The binder covered a face of UDP-3-O-(3-hydroxymyristoyl)glucosamine N-acyltransferase from Nitrosopumilus where loops and short strands expose valines and isoleucines among acidic and basic side chains.

Target sequence, possibly a single domain: MTNVDPSAIIGNGVKMQESTVIEGGAKIGDNCVLGNKVVIEKHAVIGNGVTMDDGCVIERKVNVGNDCKFGNKVVVEGHAVIGNNVKMGDDIILEKDTTVLDNAIIETGTVLPAGKTFPDGITSKAKYHPS

Starting minibinder, 94 residues: SEVLSPEVLASLRELFERYAELRRENPEFSEEVDDRADALFAEVFRAHPERVGGFSEKELRGARMLFKRYAGPIRFFLERNPGATFEEFIRWLQ

The binder's third helix lay across this face, while its second helix sat beside target Arg60, Lys61 and Lys96. All structures and binding effects here were computed rather than measured, and may be mistaken.

## Trial 1: positions 2 and 76

The mutations p.Glu2Asp/p.Phe76Val shortened a loop residue without steady target contacts and replaced a third-helix ring resting on target Asn3, Val21 and Glu23. Predicted affinity was lower than for the starting design, which remained the parent. The variant could not be placed confidently, perhaps because valine covers less surface than the ring.

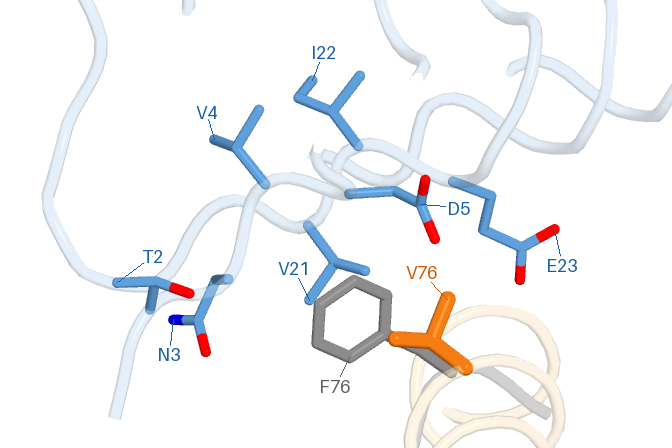
Binder p.Phe76Val overlaid on the parent's pose near target Asn3, Val21 and Glu23, with the old side chain gray, the new one orange and target residues blue. Throughout, dashed lines are the polar contacts of just the one model drawn; the text goes by what most predictions agree on, which may be fewer bonds.

## Trial 2: positions 73 and 80

In the third helix, p.Pro73Met/p.Arg80His replaced a proline touching target Val39 and an arginine salt-bridged to target Asp5. This much better predicted binder became the parent. Met73 kept the contact with target Val39, and His80 both hydrogen-bonded to and lay against target Asp5. Removing proline may have steadied the helix, or histidine may have fitted more snugly; neither mutation was tested alone.

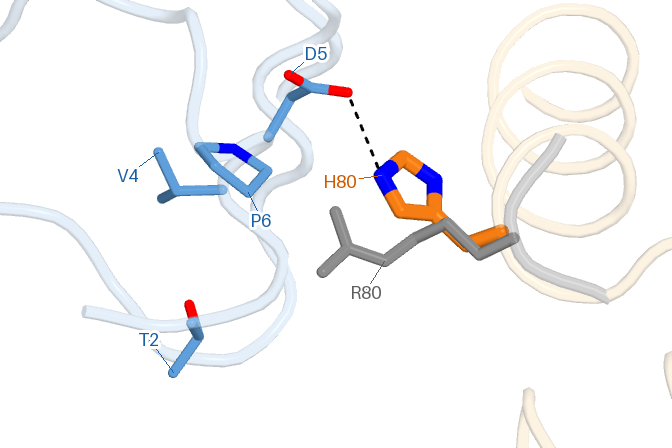
Binder p.Arg80His beside target Asp5 and Pro6.

## Trial 3: positions 2 and 68

With p.Glu2Asp/p.Lys68Glu, the noncontacting loop residue changed alongside a third-helix lysine that bridged target Glu59 and Glu77 and lay on Val75. The pair was predicted to impair binding severely. Glu68 faced both target glutamates, and the likely repulsion apparently outweighed a new salt bridge from Asp2 to target Lys37.

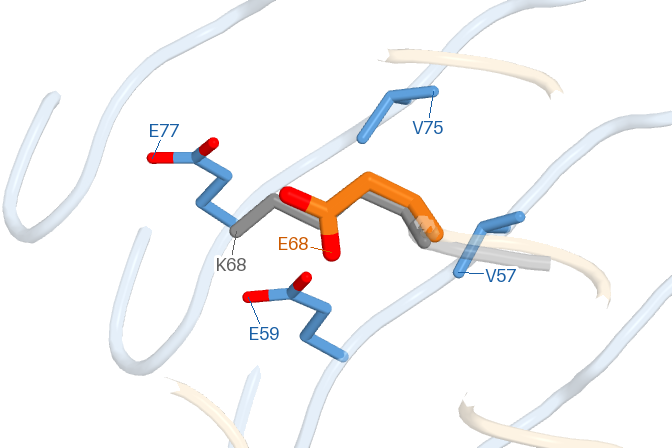
Binder p.Lys68Glu near target Glu59, Val75 and Glu77.

## Trial 4: positions 75 and 76

Two third-helix neighbours changed in p.Arg75Tyr/p.Phe76Lys. Arg75 had paired with target Glu23 and Glu41, while Phe76 covered target Asn3 through Asp5, Val21 and Glu23. Predicted affinity was far lower, and no reliable binding mode emerged. Losing the salt bridges and the aromatic packing could both have contributed.

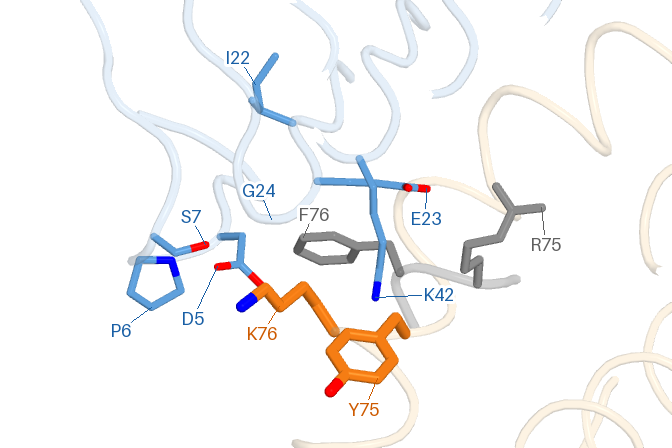
Binder p.Arg75Tyr/p.Phe76Lys overlaid on the parent's pose near target Asp5, Glu23 and Lys42.

## Trial 5: positions 58 and 65

Earlier in that helix, p.Lys58Glu/p.Met65Ala altered a lysine with no steady partner and a methionine spanning target Lys73, Val75 and Asp91 through Ile93. Predicted affinity was essentially unchanged, so the parent stayed. Glu58 sat near the like-charged target Asp91, and Ala65 only grazed target Val57 and Val75. Methionine's broad contact therefore seemed dispensable.

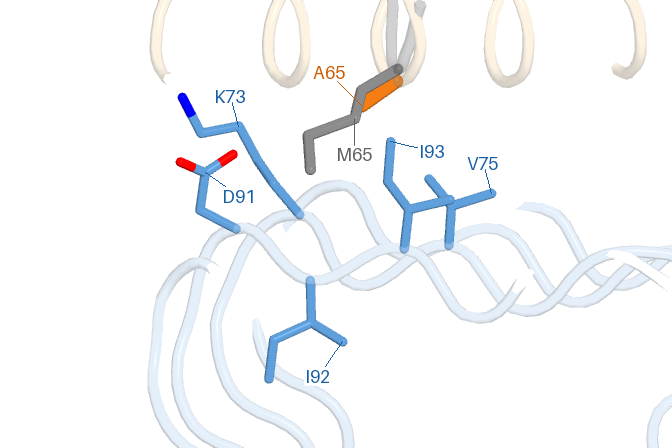
Binder p.Met65Ala beside target Lys73, Val75 and Ile93.

## Trial 6: positions 38 and 68

The pair p.Asp38Leu/p.Lys68Glu replaced a second-helix partner of target Arg60 and the lysine bridging target Glu59 and Glu77. The result was a much poorer predicted binder with an uncertain pose. As in trial 3, an acid facing acids was a plausible cause, though losing Asp38 may have added to it.

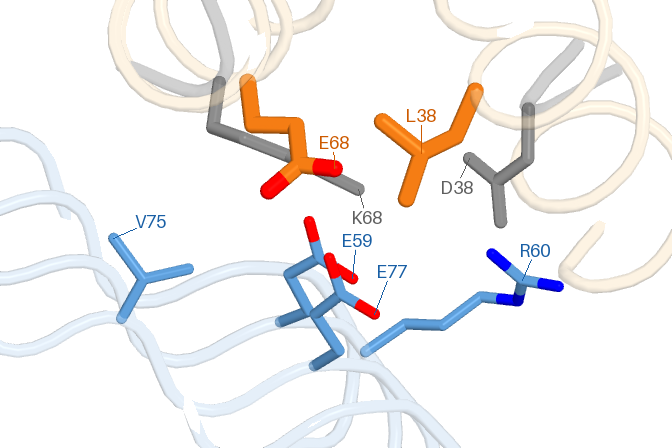
Binder p.Asp38Leu/p.Lys68Glu overlaid on the parent's pose near target Glu59, Arg60 and Glu77.

## Trial 7: positions 29 and 65

In p.Phe29Pro/p.Met65Ser, a loop phenylalanine with no steady contact in the parent changed along with the methionine over target Lys73, Val75 and Asp91 through Ile93. Predicted affinity was higher, and both mutations were carried forward. Pro29 also lacked steady contacts, Ser65 brushed target Lys73 and Val75, and binder Asp34 gained a salt bridge to target Lys42 while binder Arg75 lost its bridge to target Glu41. Proline may have stiffened the loop, but its effect could not be separated from serine's.

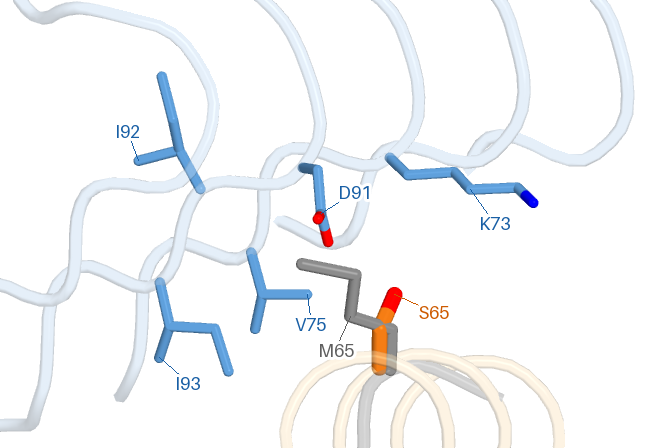
Binder p.Met65Ser near target Lys73, Val75 and Asp91.

## Trial 8: positions 35 and 58

The mutations p.Asp35Glu/p.Lys58Glu lengthened a second-helix acid paired with target Arg60 and reversed a charge at the edge of target Asp91. Predicted binding held about level, and neither was kept. Glu35 scarcely reached target Arg60, and Glu58 lay near target Asp91. Binder Glu31 picked up a bridge to that arginine, possibly compensating.

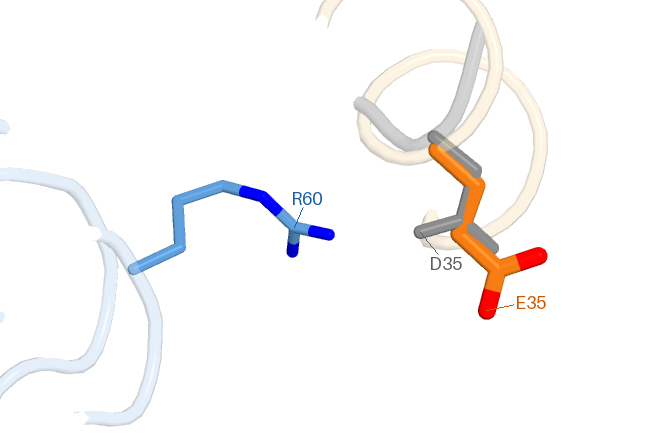
Binder p.Asp35Glu beside target Arg60.

## Trial 9: positions 76 and 81

Next, p.Phe76Asp/p.Asn81Ile replaced the ring covering target Asn3 through Asp5 and Val21 through Glu23, plus a noncontacting loop residue. Predicted affinity was much lower. No dependable pose was found, but aspartate would offer little packing and could be repelled by target Asp5 and Glu23.

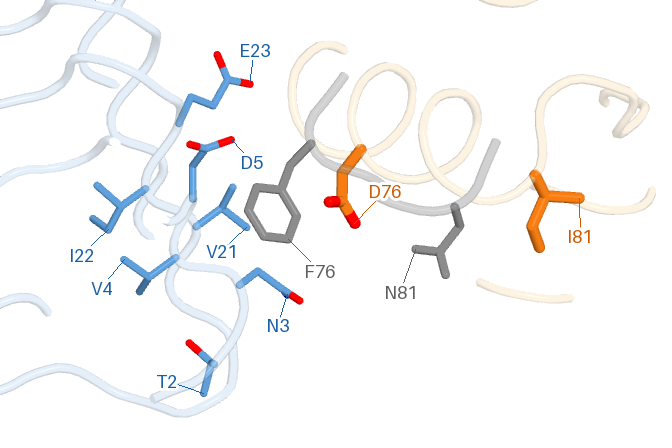
Binder p.Phe76Asp/p.Asn81Ile with target Asp5, Val21 and Glu23.

## Trial 10: positions 34 and 61

Before p.Asp34Leu/p.Arg61His, second-helix Asp34 bridged target Lys42 and Arg60. Third-helix Arg61 engaged both the backbone and the charge of target Asp91 and touched Ile93 and Gly109. The mutations were predicted to impair binding greatly. Leu34 hardly met target Arg60, while His61 kept the backbone hydrogen bond and lay against target Asp91, Ile93 and Val111. Both positions lost their salt bridges, which was the likely cost.

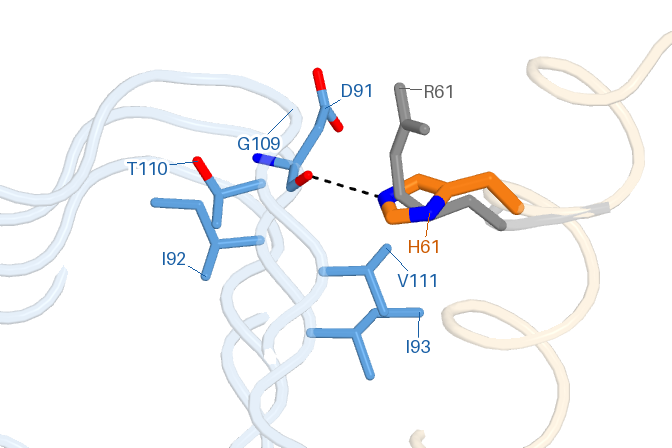
Binder p.Arg61His among target Asp91, Ile93, Gly109 and Val111.

## Trial 11: positions 49 and 93

The mutations p.Pro49Val/p.Leu93Thr fell in the second and fourth helices, at sites without steady target contacts. Predicted affinity was far higher, making this variant the parent. Neither new residue engaged the target, although binder Lys68 regained packing on target Val75 and binder Arg75 its bridge to target Glu41. An effect on the binder's fold was possible, but the contacts did not explain so large a gain.

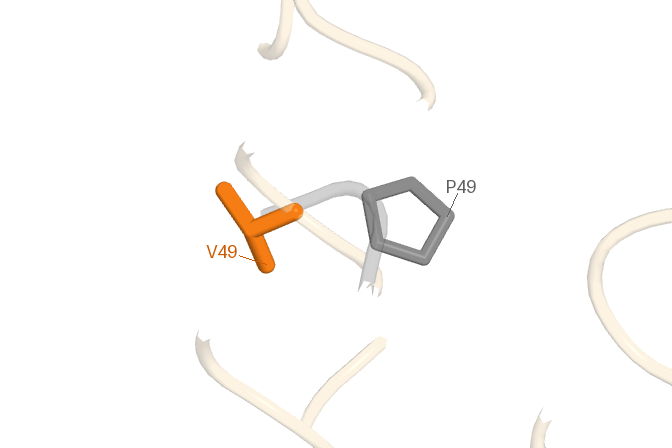
Binder p.Pro49Val, with no target residue near enough to draw.

## Trial 12: positions 64 and 76

With p.Arg64Pro/p.Phe76Arg, the third helix changed at an arginine that bridged target Glu77 and Glu95 and at the ring on the patch around target Val21. This was a far poorer predicted binder, and its placement was unresolved. Proline probably disturbed the helix besides removing the bridges, and arginine may have been a poor substitute for the ring.

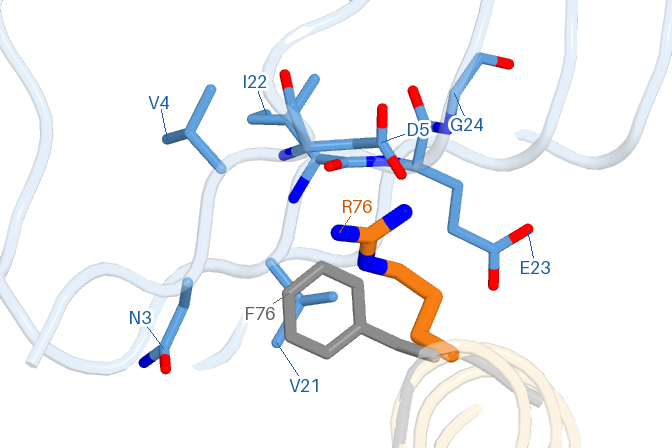
Binder p.Phe76Arg overlaid on the parent's pose near target Asn3, Val21 and Glu23.

## Trial 13: positions 68 and 92

The pair p.Lys68Gln/p.Trp92Phe neutralized the lysine between target Glu59 and Glu77 and shrank a fourth-helix ring resting on target Val21. Predicted affinity was lower. Gln68 hydrogen-bonded to target Glu77 and still touched Val75, while Phe92 only skimmed target Asn3 and Val21. Lost charge pairing, thinner packing or both could account for the decline.

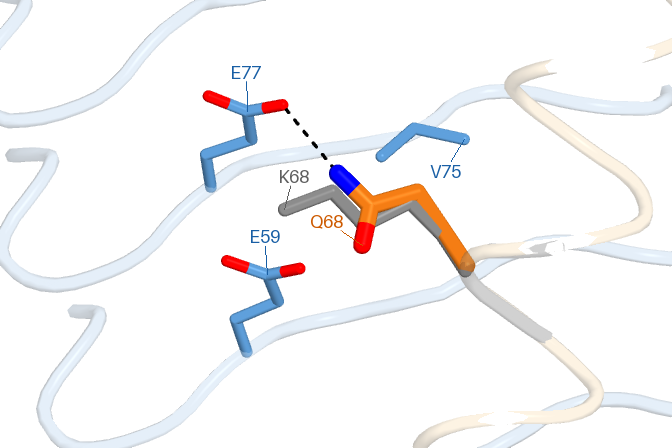
Binder p.Lys68Gln near target Glu59, Val75 and Glu77.

## Trial 14: positions 69 and 75

Two third-helix arginines changed in p.Arg69Ala/p.Arg75Gln. Arg69 had lain along target Lys37, Gly55 and Val57, and Arg75 had paired with target Glu41. The variant was a poorer predicted binder. Ala69 made only glancing contact with target Val39 and Val57, as did Gln75 with target Glu23 and Glu41. The lost interactions apparently mattered more than any relief of repulsion near target Lys37.

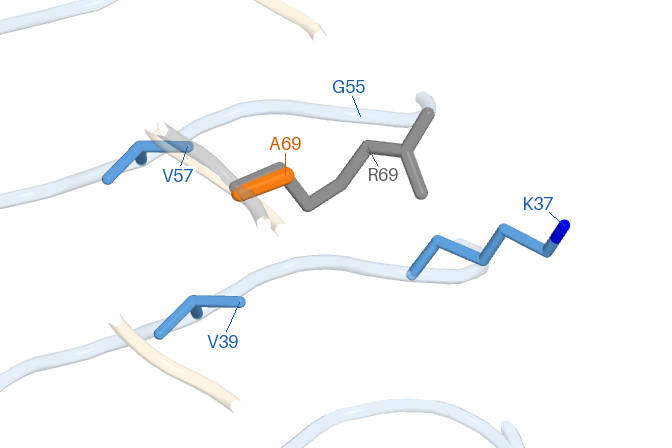
Binder p.Arg69Ala beside target Lys37, Val39, Gly55 and Val57.

## Trial 15: positions 47 and 63

In p.Ala47Arg/p.Ala63Leu, larger side chains replaced noncontacting alanines in the second and third helices. Predicted affinity stayed about the same, and the parent was retained. Neither new residue found a steady target partner, which probably explained the tolerance.

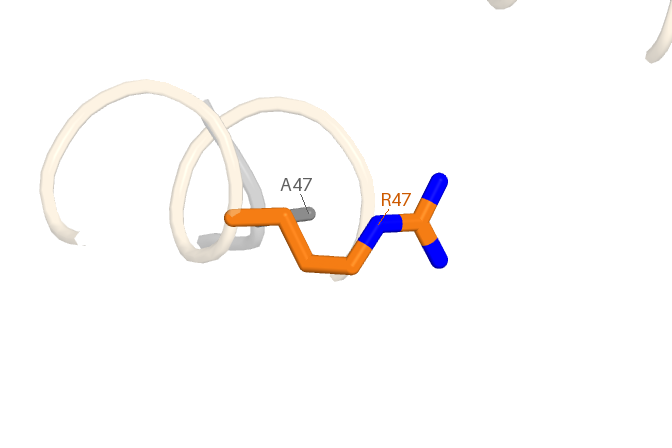
Binder p.Ala47Arg, with no target residue close enough to show.

## Trial 16: positions 38 and 69

The mutations p.Asp38Gln/p.Arg69Trp replaced an acid bridging target Arg60 and Lys96 and the arginine along target Lys37, Gly55 and Val57. Together they were predicted to impair binding sharply. Gln38 lost both bridges, while Trp69 hydrogen-bonded to the backbone of target Lys37 and covered Val39 and Val57. Binder Met73 gained packing, but Phe76, His80 and Trp92 each lost some, suggesting that the interface had shifted.

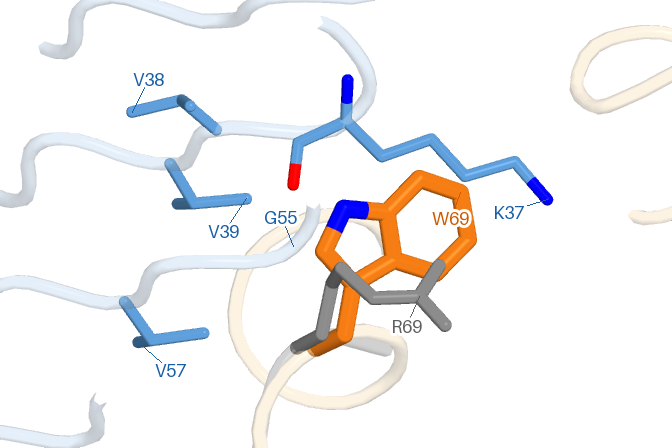
Binder p.Arg69Trp among target Lys37, Val39 and Val57.

## The resulting design and the target's preferences

The best design came from trial 11 and carried p.Phe29Pro/p.Pro49Val/p.Met65Ser/p.Pro73Met/p.Arg80His/p.Leu93Thr. Its predicted affinity was far higher than the starting design's, and its interface was modelled confidently.

Its sequence: SEVLSPEVLASLRELFERYAELRRENPEPSEEVDDRADALFAEVFRAHVERVGGFSEKELRGARSLFKRYAGMIRFFLEHNPGATFEEFIRWTQ

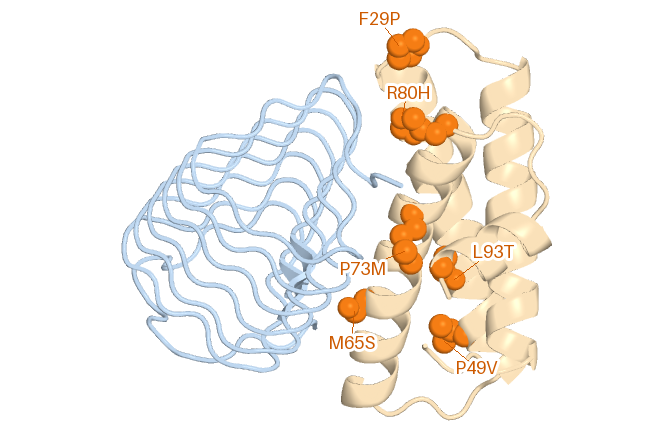
The whole final complex, with the target pale blue, the binder pale orange and side chains that differ from the start as orange spheres.

The predictions favored a basic third helix facing the target's acids: binder Lys68 at target Glu59 and Glu77, Arg64 at target Glu77 and Glu95, Arg75 at target Glu41, and Arg61 at target Asp91. Conversely, binder Glu31, Asp34, Asp35 and Asp38 matched the basic patch of target Arg60, Lys61 and Lys96. Favored packing placed binder Phe76 and Trp92 around target Val21, Arg69 along target Val57, and His80 against target Asp5. A small residue sufficed at binder position 65, and changes away from the interface also mattered.

Because mutations came in pairs, the firmest lessons were the repeated ones: every variant replacing binder Lys68 or Phe76 was a poorer predicted binder. The predictions thus favored keeping a positive charge at 68 and an aromatic ring at 76, and avoiding acids at either. More tentatively, they argued against neutralizing binder Asp34 or Asp38, proline at 64, and alanine or tryptophan at 69.